Designing a minibinder for an acidic patch on a (2Fe-2S)-binding protein

How can a small helical protein grip a surface that is rich in carboxylates, exposes stretches of backbone and carries a tryptophan? Charged groups must trade water for new partners, and every side chain must fit the space available. This is the problem posed by a site of strands, loops and short helical segments on the (2Fe-2S)-binding protein of Carbonactinospora thermoautotrophica. All structures and binding effects here are computed, not measured.

Target sequence: MAWHAVMLEEDLWEGELVGVEVAGKKLILLNVGGEVRAFEDRCPHLGSPLSDGDLDGCTLTCAMHLWEFDALTGKGINPGNSQLTTVETRIVDGNIEVLLPES

Starting binder, 88 residues: DKVSKSMIKQMQRLAIKFGLADEVPKILKVLKTMSRKEFKELFPDGQKKYVKDYLEKHGKSKTKRELYAIARDKIGKKALKVLLKRAQ

Co-folded model of the target and the binder:
């Protein structure tokens, strides 16, 4: 497991959802109410990229089949029986860092 | 590099909220050609400073989430005015 710098915290605006690729892994980053979260860029339904979806308030919606998730927890809302894969984040010297496996 | 799709959608929602629905095509045209750096330069103080300044001026009568929502709307409204001028 290693920490990777991705972007400046100030460059991820409240209400933004962005897709990034870090160490060969596709992730999303988002900012809700000043809180940063990261998840694998993969909808649990059929693996569609969440980076193509929409973030409205705290609701993250997958573009392909309109599955909805709580953006802070990654828990499925509609349907309510799924979970996004959370990626641990931290802020170091104003940079958002993510914790990923070394491969 | 460019302003994200999610931020463009957020600005569109704000434009509609503030009665600028007819101006949306102009706003989107400018946003789609704008770099992330150019967009950030419209708001050198950012959302964190607005929240901090509000708490110092008015006390802690609102939650952090409520203050960020207010900041998003107020800063976004200023952004829309600048974007409309740039579209002229």
């Amino acid at each position: 497991m290693a920490w990777h710098a991705v972007m400046l915290e100030e460059d991820l605006w409240e209400g933004e959802l962005v897709g990034v690729e870090v160490a060969g892994k596709k992730l999303i980053l988002l900012n809700v109410g000043g809180e940063v979260r990261a998840f694998e860029d993969r909808c649990p339904h059929l693996g569609s990229p969440l980076s193509d979806g929409d973030l409205d308030g705290c609701t993250l919606t997958c573009a392909m089949h309109l599955w909805e998730f709580d953006a802070l927890t990654g828990k499925g809302i509609n349907p309510g029986n799924s979970q996004l894969t959370t990626v641990e984040t931290r802020i170091v010297d104003g940079n958002i860092e993510v914790l990923l496996p070394e491969s | 590099d460019k302003v994200s799709k999610s931020m463009i959608k957020q600005m569109q929602r704000l434009a509609i909220k503030f009665g600028l629905a007819d101006e949306v095509p102009k706003i989107l045209k400018v946003l789609k050609t704008m770099s992330r750096k150019e967009f950030k330069e419209l708001f050198p103080d950012g959302q964190k400073k607005y929240v901090k300044d509000y708490l110092e001026k008015h006390g802690k009568s609102k939650t952090k989430r409520e203050l960020y929502a207010i900041a998003r709307d107020k800063i976004g409204k200023k952004a829309l005015k600048v974007l409309l001028k740039r579209a002229q």

Each trial makes a substitution in the binder and is compared with the current lead, the best design so far, which at first is the starting binder.

1. Binder K9, in helix 1, packs against target D54. How does K9→R look for binding? Unremarkable, with predicted binding unchanged. Arginine rests against D54 too, and binder Q10 picks up a contact with target G15. One long, positive side chain seems to serve as well as the other, so K9 stays.

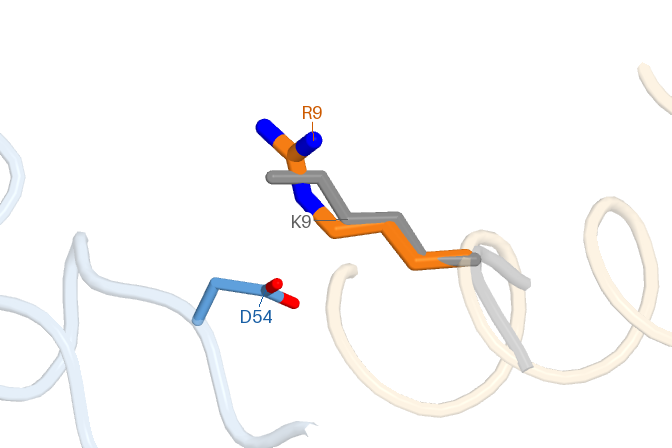
K9→R beside target D54, with the old side chain gray, the new one orange and target residues blue. The close-ups each come from a single predicted structure, whose polar contacts are dashed; the text follows the consensus of the predictions, so the two can differ.

2. Binder R36, in helix 3, forms a salt bridge with target E16 and a hydrogen bond to the backbone of target D11. Is R36→G likely to harm binding? No, it is predicted to be neutral, and the lead keeps R36. Glycine makes no lasting contact, but binder K40 takes over both interactions. This nearby lysine probably covers the loss.

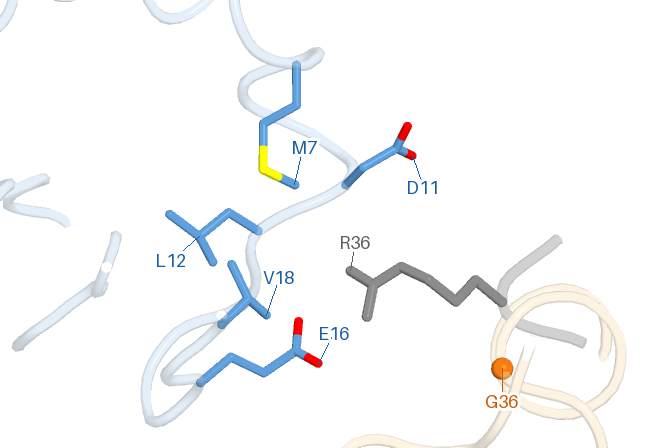
R36→G with target D11, L12 and E16 among the residues shown.

3. Binder M7, in helix 1, lies against target W13 and E16. Does M7→F weaken or strengthen binding? Neither; the prediction holds steady. Phenylalanine touches the same residues. Elsewhere in the binder, K9 gains a salt bridge to target D54 and Q10 meets target G15, while F43 loses touch with target W13. The gains and the loss may cancel, and M7 stays.

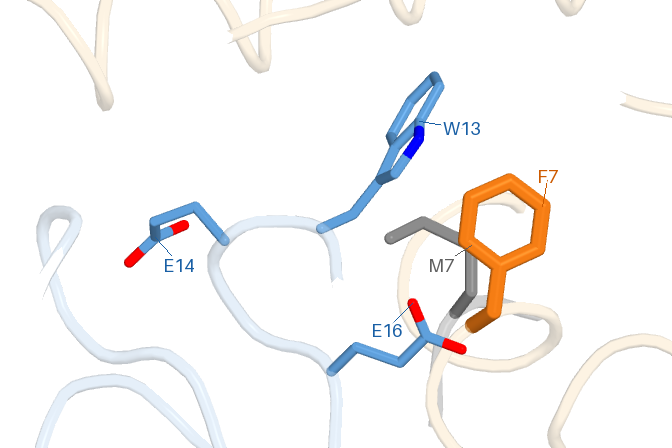
M7→F beside target W13, E14 and E16.

4. Binder R13, in helix 1, forms salt bridges with target D54 and D56, packs against D56 and hydrogen-bonds to the backbone of target L55. Suppose R13→H is swapped in. Would that be an upgrade? No, in the model it is more of a wash, and R13 is retained. Histidine holds none of these contacts, although binder K9 now pairs with target D54. The contacts do not readily explain why so much can go at so little cost.

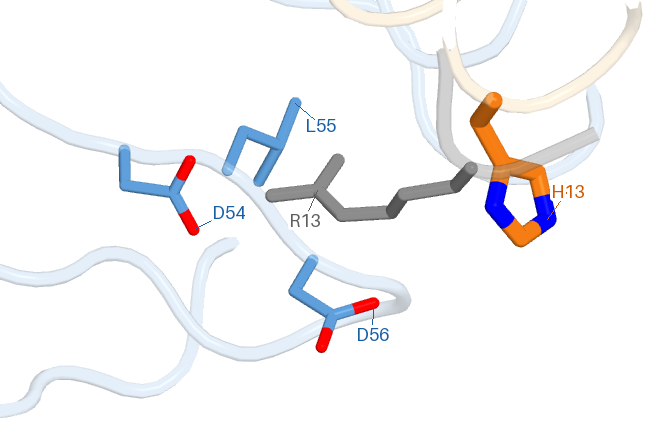
R13→H beside target D54, L55 and D56.

5. Binder R72, in helix 4, makes a salt bridge with target E14. How does the R72→N variant compare with the current lead in affinity? Its predicted affinity matches the lead's closely, so R72 stays. Asparagine hydrogen-bonds to the same glutamate, suggesting that a neutral polar partner can stand in for a charged one.

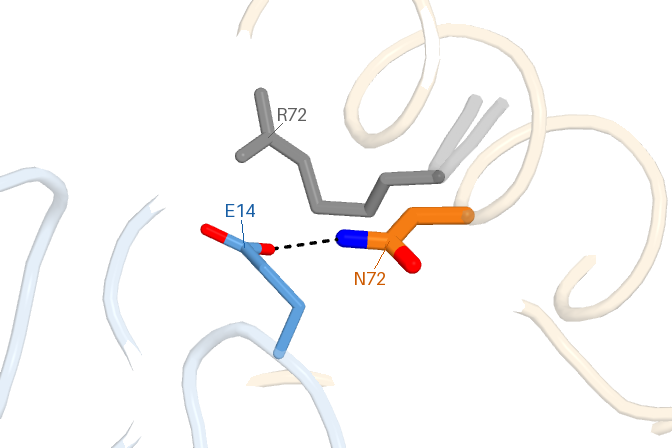
R72→N beside target E14.

6. Starting again from binder R72 and its salt bridge to target E14, how does R72→Y look? Poor; predicted binding deteriorates, and the substitution is dropped. Tyrosine lies against target G15 instead, and the binder shifts. Binder R65 reaches target C58, but binder S6, Q10 and Q47 lose contacts with target E16, E14 and W13, respectively. Arginine and asparagine both engage E14, whereas the bulky ring apparently cannot be accommodated in the same pose.

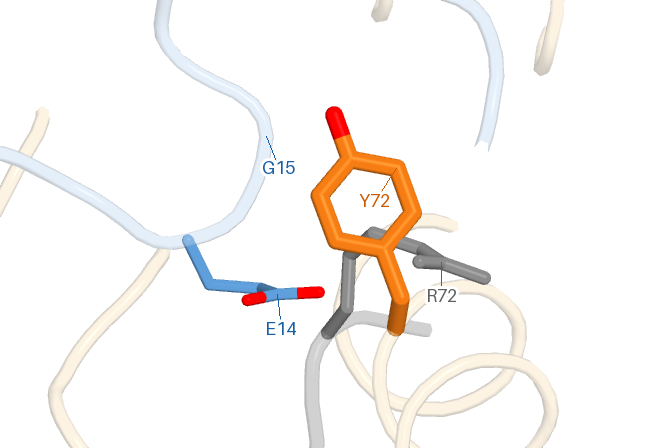
R72→Y beside target E14 and G15.

7. Binder S6, in helix 1, sits against target E16 and L17 and hydrogen-bonds to the L17 backbone. Is S6→F likely to be harmful? Yes, it is predicted to weaken binding, so S6 stays. The binder settles into a different pose, with the ring against target M7, V18 and V20. New contacts form with target D11 and E16, but the hydrogen bonds from binder S4 to target E16 and from binder Q10 to target E14 disappear. Phenylalanine has no hydroxyl to offer and is probably too large for serine's place against the strand.

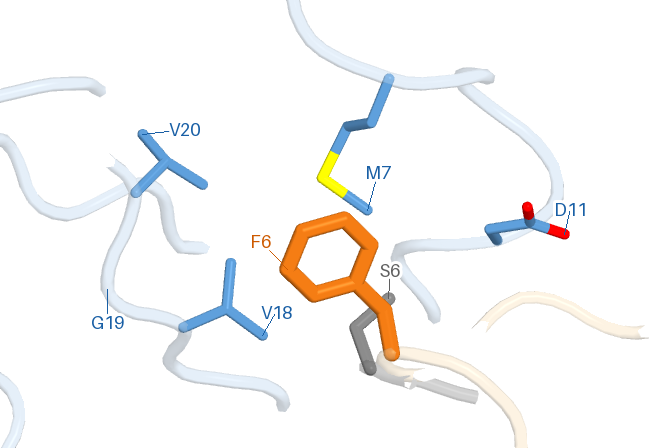
S6→F near target M7, V18 and V20, with the old binder laid onto the new pose.

8. Binder Y68, in helix 4, covers target E14, G33 and G34. Does Y68→L weaken or strengthen binding? Neither, by prediction, and the lead keeps Y68. Leucine touches only target E14, which loses its contacts with binder Q10 and Q47. The ring's reach across the glycine loop appears to add little.

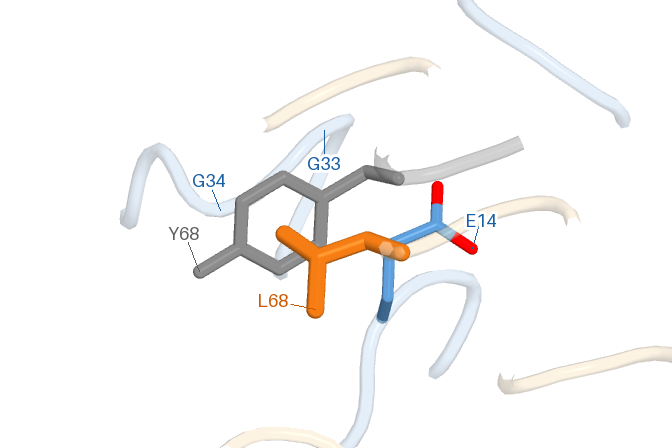
Y68→L beside target E14, G33 and G34.

9. Binder S6 still rests on target E16 and L17, bonded to the L17 backbone. Would S6→W be an upgrade? No, it is predicted to be a severe downgrade and is discarded. The model finds no reliable way to seat this binder, so there are no new contacts to interpret. Together with phenylalanine, the result suggests that this position has no room for a large ring.

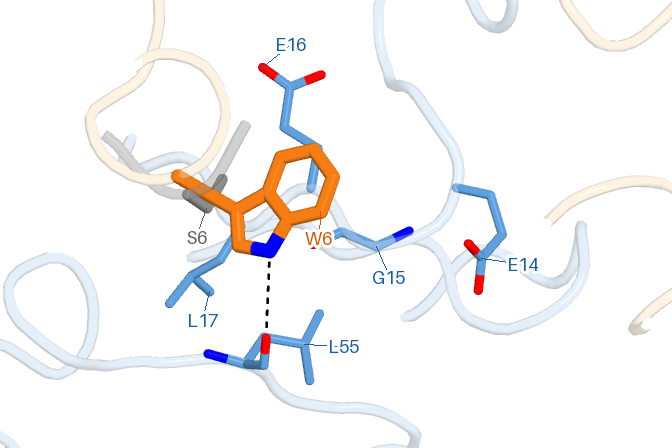
S6→W near target E14, G15, E16, L17 and L55.

10. Binder K40, in helix 3, packs against target D11. How does K40→H compare with the current lead? It outperforms the lead in predicted affinity and replaces it. Histidine keeps that contact, hydrogen-bonds to the D11 backbone and reaches target W13. The backbones of binder Q47 and K48 also bond to target E10, and binder K9 pairs with target D54, while binder R13 loses its L55 hydrogen bond and D56 packing on the target. A compact polar ring plausibly suits a spot between backbone and tryptophan, though the other rearrangements may contribute.

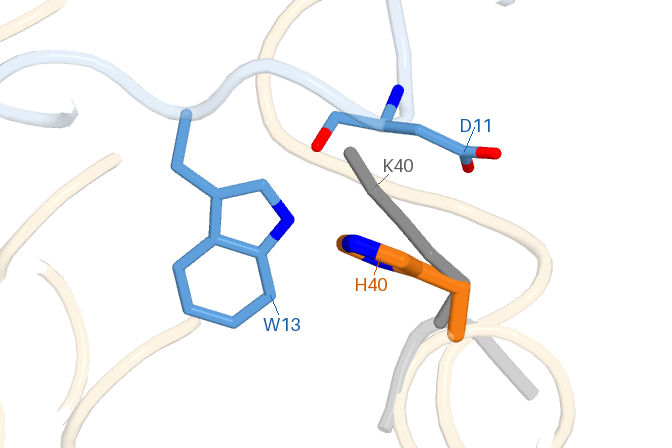
K40→H beside target D11 and W13, with the old binder laid onto the new pose.

11. Binder P44, in helix 3, has no lasting contact with the target. How does P44→V look on the lead carrying H40? Very promising: predicted binding improves greatly, and this becomes the current lead. Valine packs against target W13. Binder R13 recovers its lost contacts, and binder K9 exchanges its salt bridge for a hydrogen bond to the backbone of target G53. Binder Q10 and H40 give up their bonds to the target backbone. The likely gain is nonpolar contact with the tryptophan, and replacing proline, which lacks a backbone NH, may also help the helix.

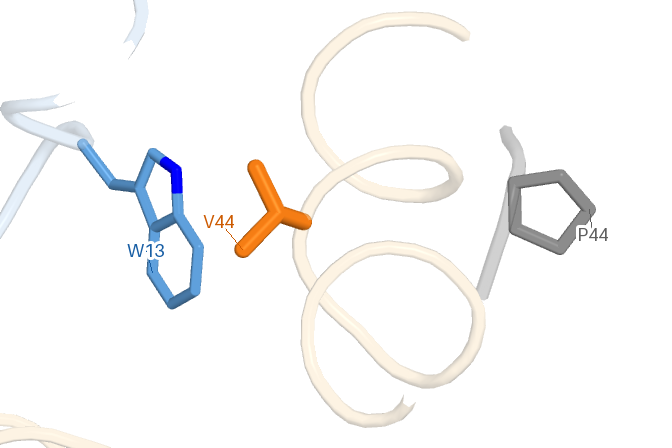
P44→V beside target W13, with the old binder laid onto the new pose.

12. In the lead carrying H40 and V44, binder K9 hydrogen-bonds to the backbones of target D52 and G53 and lies against target D54. Is K9→R likely to be harmful here? No, it is expected to be neutral, and K9 stays. Arginine keeps the G53 and D54 contacts but not the bond to D52. As in trial 1, the two basic residues seem interchangeable.

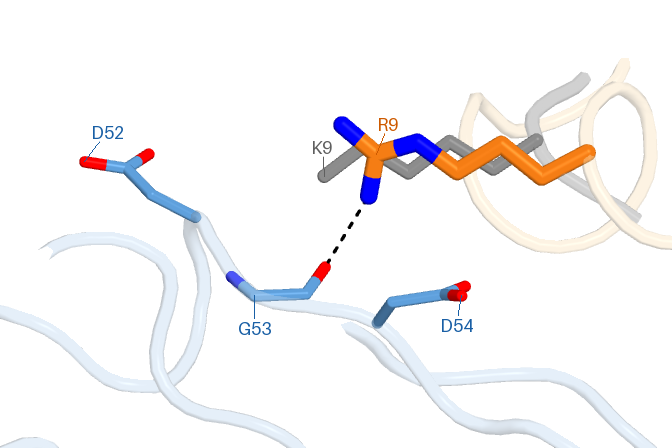
K9→R beside target D52, G53 and D54.

13. Binder R13 bridges target D54 and D56 and bonds to the backbone of target L55. Does R13→F weaken or strengthen binding? It sharply weakens predicted binding, so R13 remains. Phenylalanine finds no stable contact, and binder K9 pairs with target D54. Histidine lost the same contacts and drew the same response from K9 without a penalty, so lost salt bridges cannot be the whole explanation. Perhaps a wholly nonpolar ring suits these carboxylates less well, or the present lead depends more on R13 than the starting binder does.

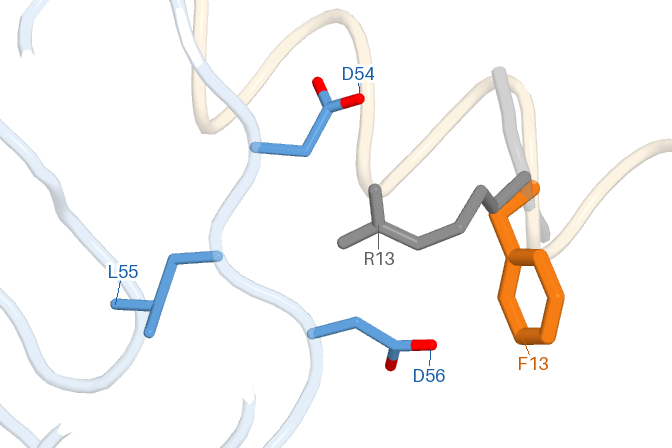
R13→F beside target D54, L55 and D56.

14. Binder M7 still lies against target W13 and E16. Would swapping in M7→L be an upgrade? No, the prediction is essentially a tie, and M7 is kept. Leucine touches the same residues, as phenylalanine did. The position seems to accept nonpolar side chains of several shapes.

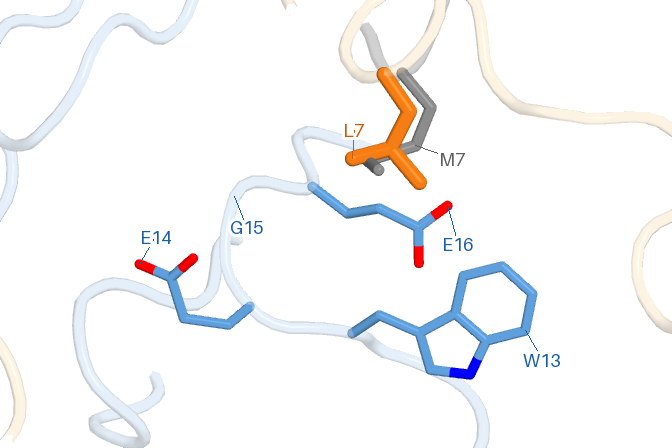
M7→L beside target W13, E14, G15 and E16.

15. Binder R65, in helix 4, packs against target V32 and C58 in the current lead. How does R65→V compare in affinity? It is predicted to be about level, so R65 stays. The shorter valine only grazes target V32 and G33, while binder K64 comes to rest on G33. This edge of the interface probably contributes little, or the lysine makes up the difference.

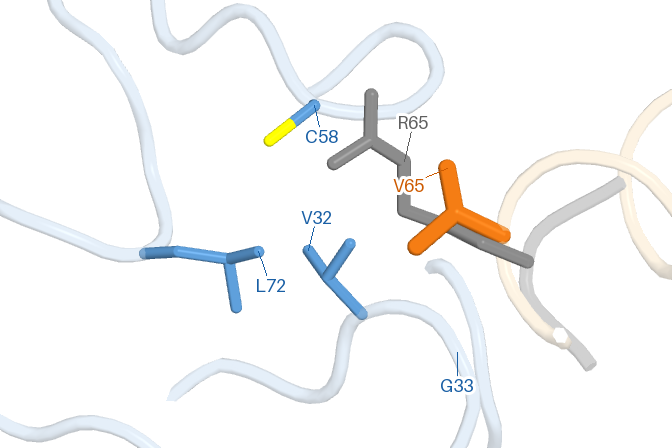
R65→V near target V32, G33, C58 and L72.

16. Binder L20, in helix 2, makes no sustained contact with the target. How does L20→N look for binding? Uneventful, with predicted binding much the same, and L20 stays. Asparagine does not engage the target either, so the change in polarity probably happens too far away to matter.

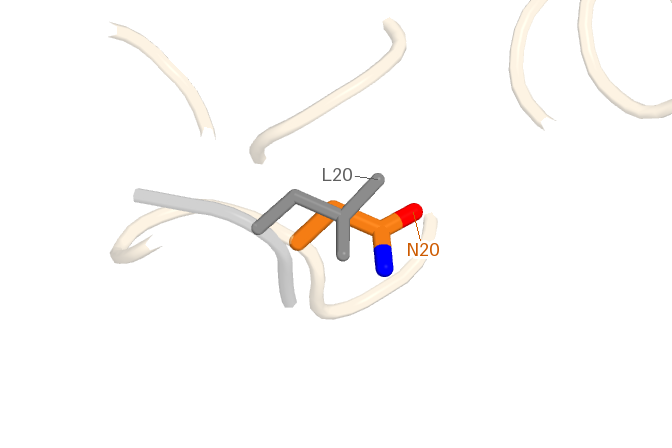
L20→N, with no target residue close enough to be drawn.

The best design overall carries K40→H and P44→V. It is predicted to bind far better than the starting binder, with a confidently modelled interface.

Final binder: DKVSKSMIKQMQRLAIKFGLADEVPKILKVLKTMSRKEFHELFVDGQKKYVKDYLEKHGKSKTKRELYAIARDKIGKKALKVLLKRAQ

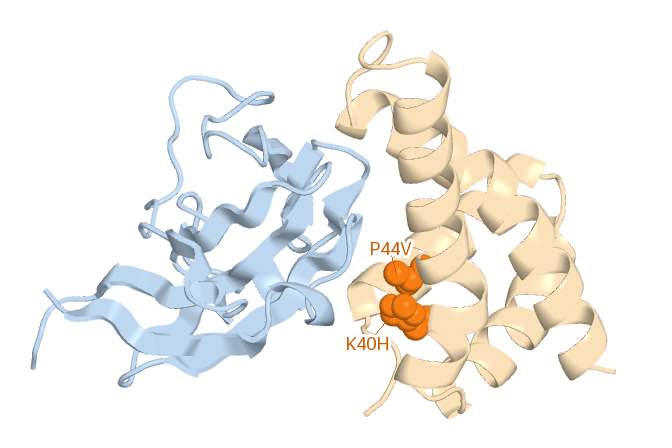
The final complex, with the target pale blue, the binder pale orange and the side chains that differ from the start as orange spheres.

What does this target want from a binder? The predictions favor close packing around target W13, which binder M7, R36, F39, H40 and V44 surround in the final model. Both improvements add contact there, through a compact polar ring at binder position 40 and a small branched nonpolar side chain at 44. At position 7, methionine, leucine and phenylalanine all serve.

Around that center, the predictions favor polar partners for the target's carboxylates and backbone. On the binder, that means a small serine at 6 against target L17, lysine or arginine at 9, arginine at 13 facing target D54 and D56 (though histidine is tolerated in the starting design), and arginine or asparagine at 72 for target E14. Binder positions 20, 65 and 68 tolerate the changes tried, as does 36 while K40 is there to step in. The substitutions to avoid, by these predictions, put large aromatic rings in polar places: phenylalanine or tryptophan at 6, phenylalanine at 13 and tyrosine at 72.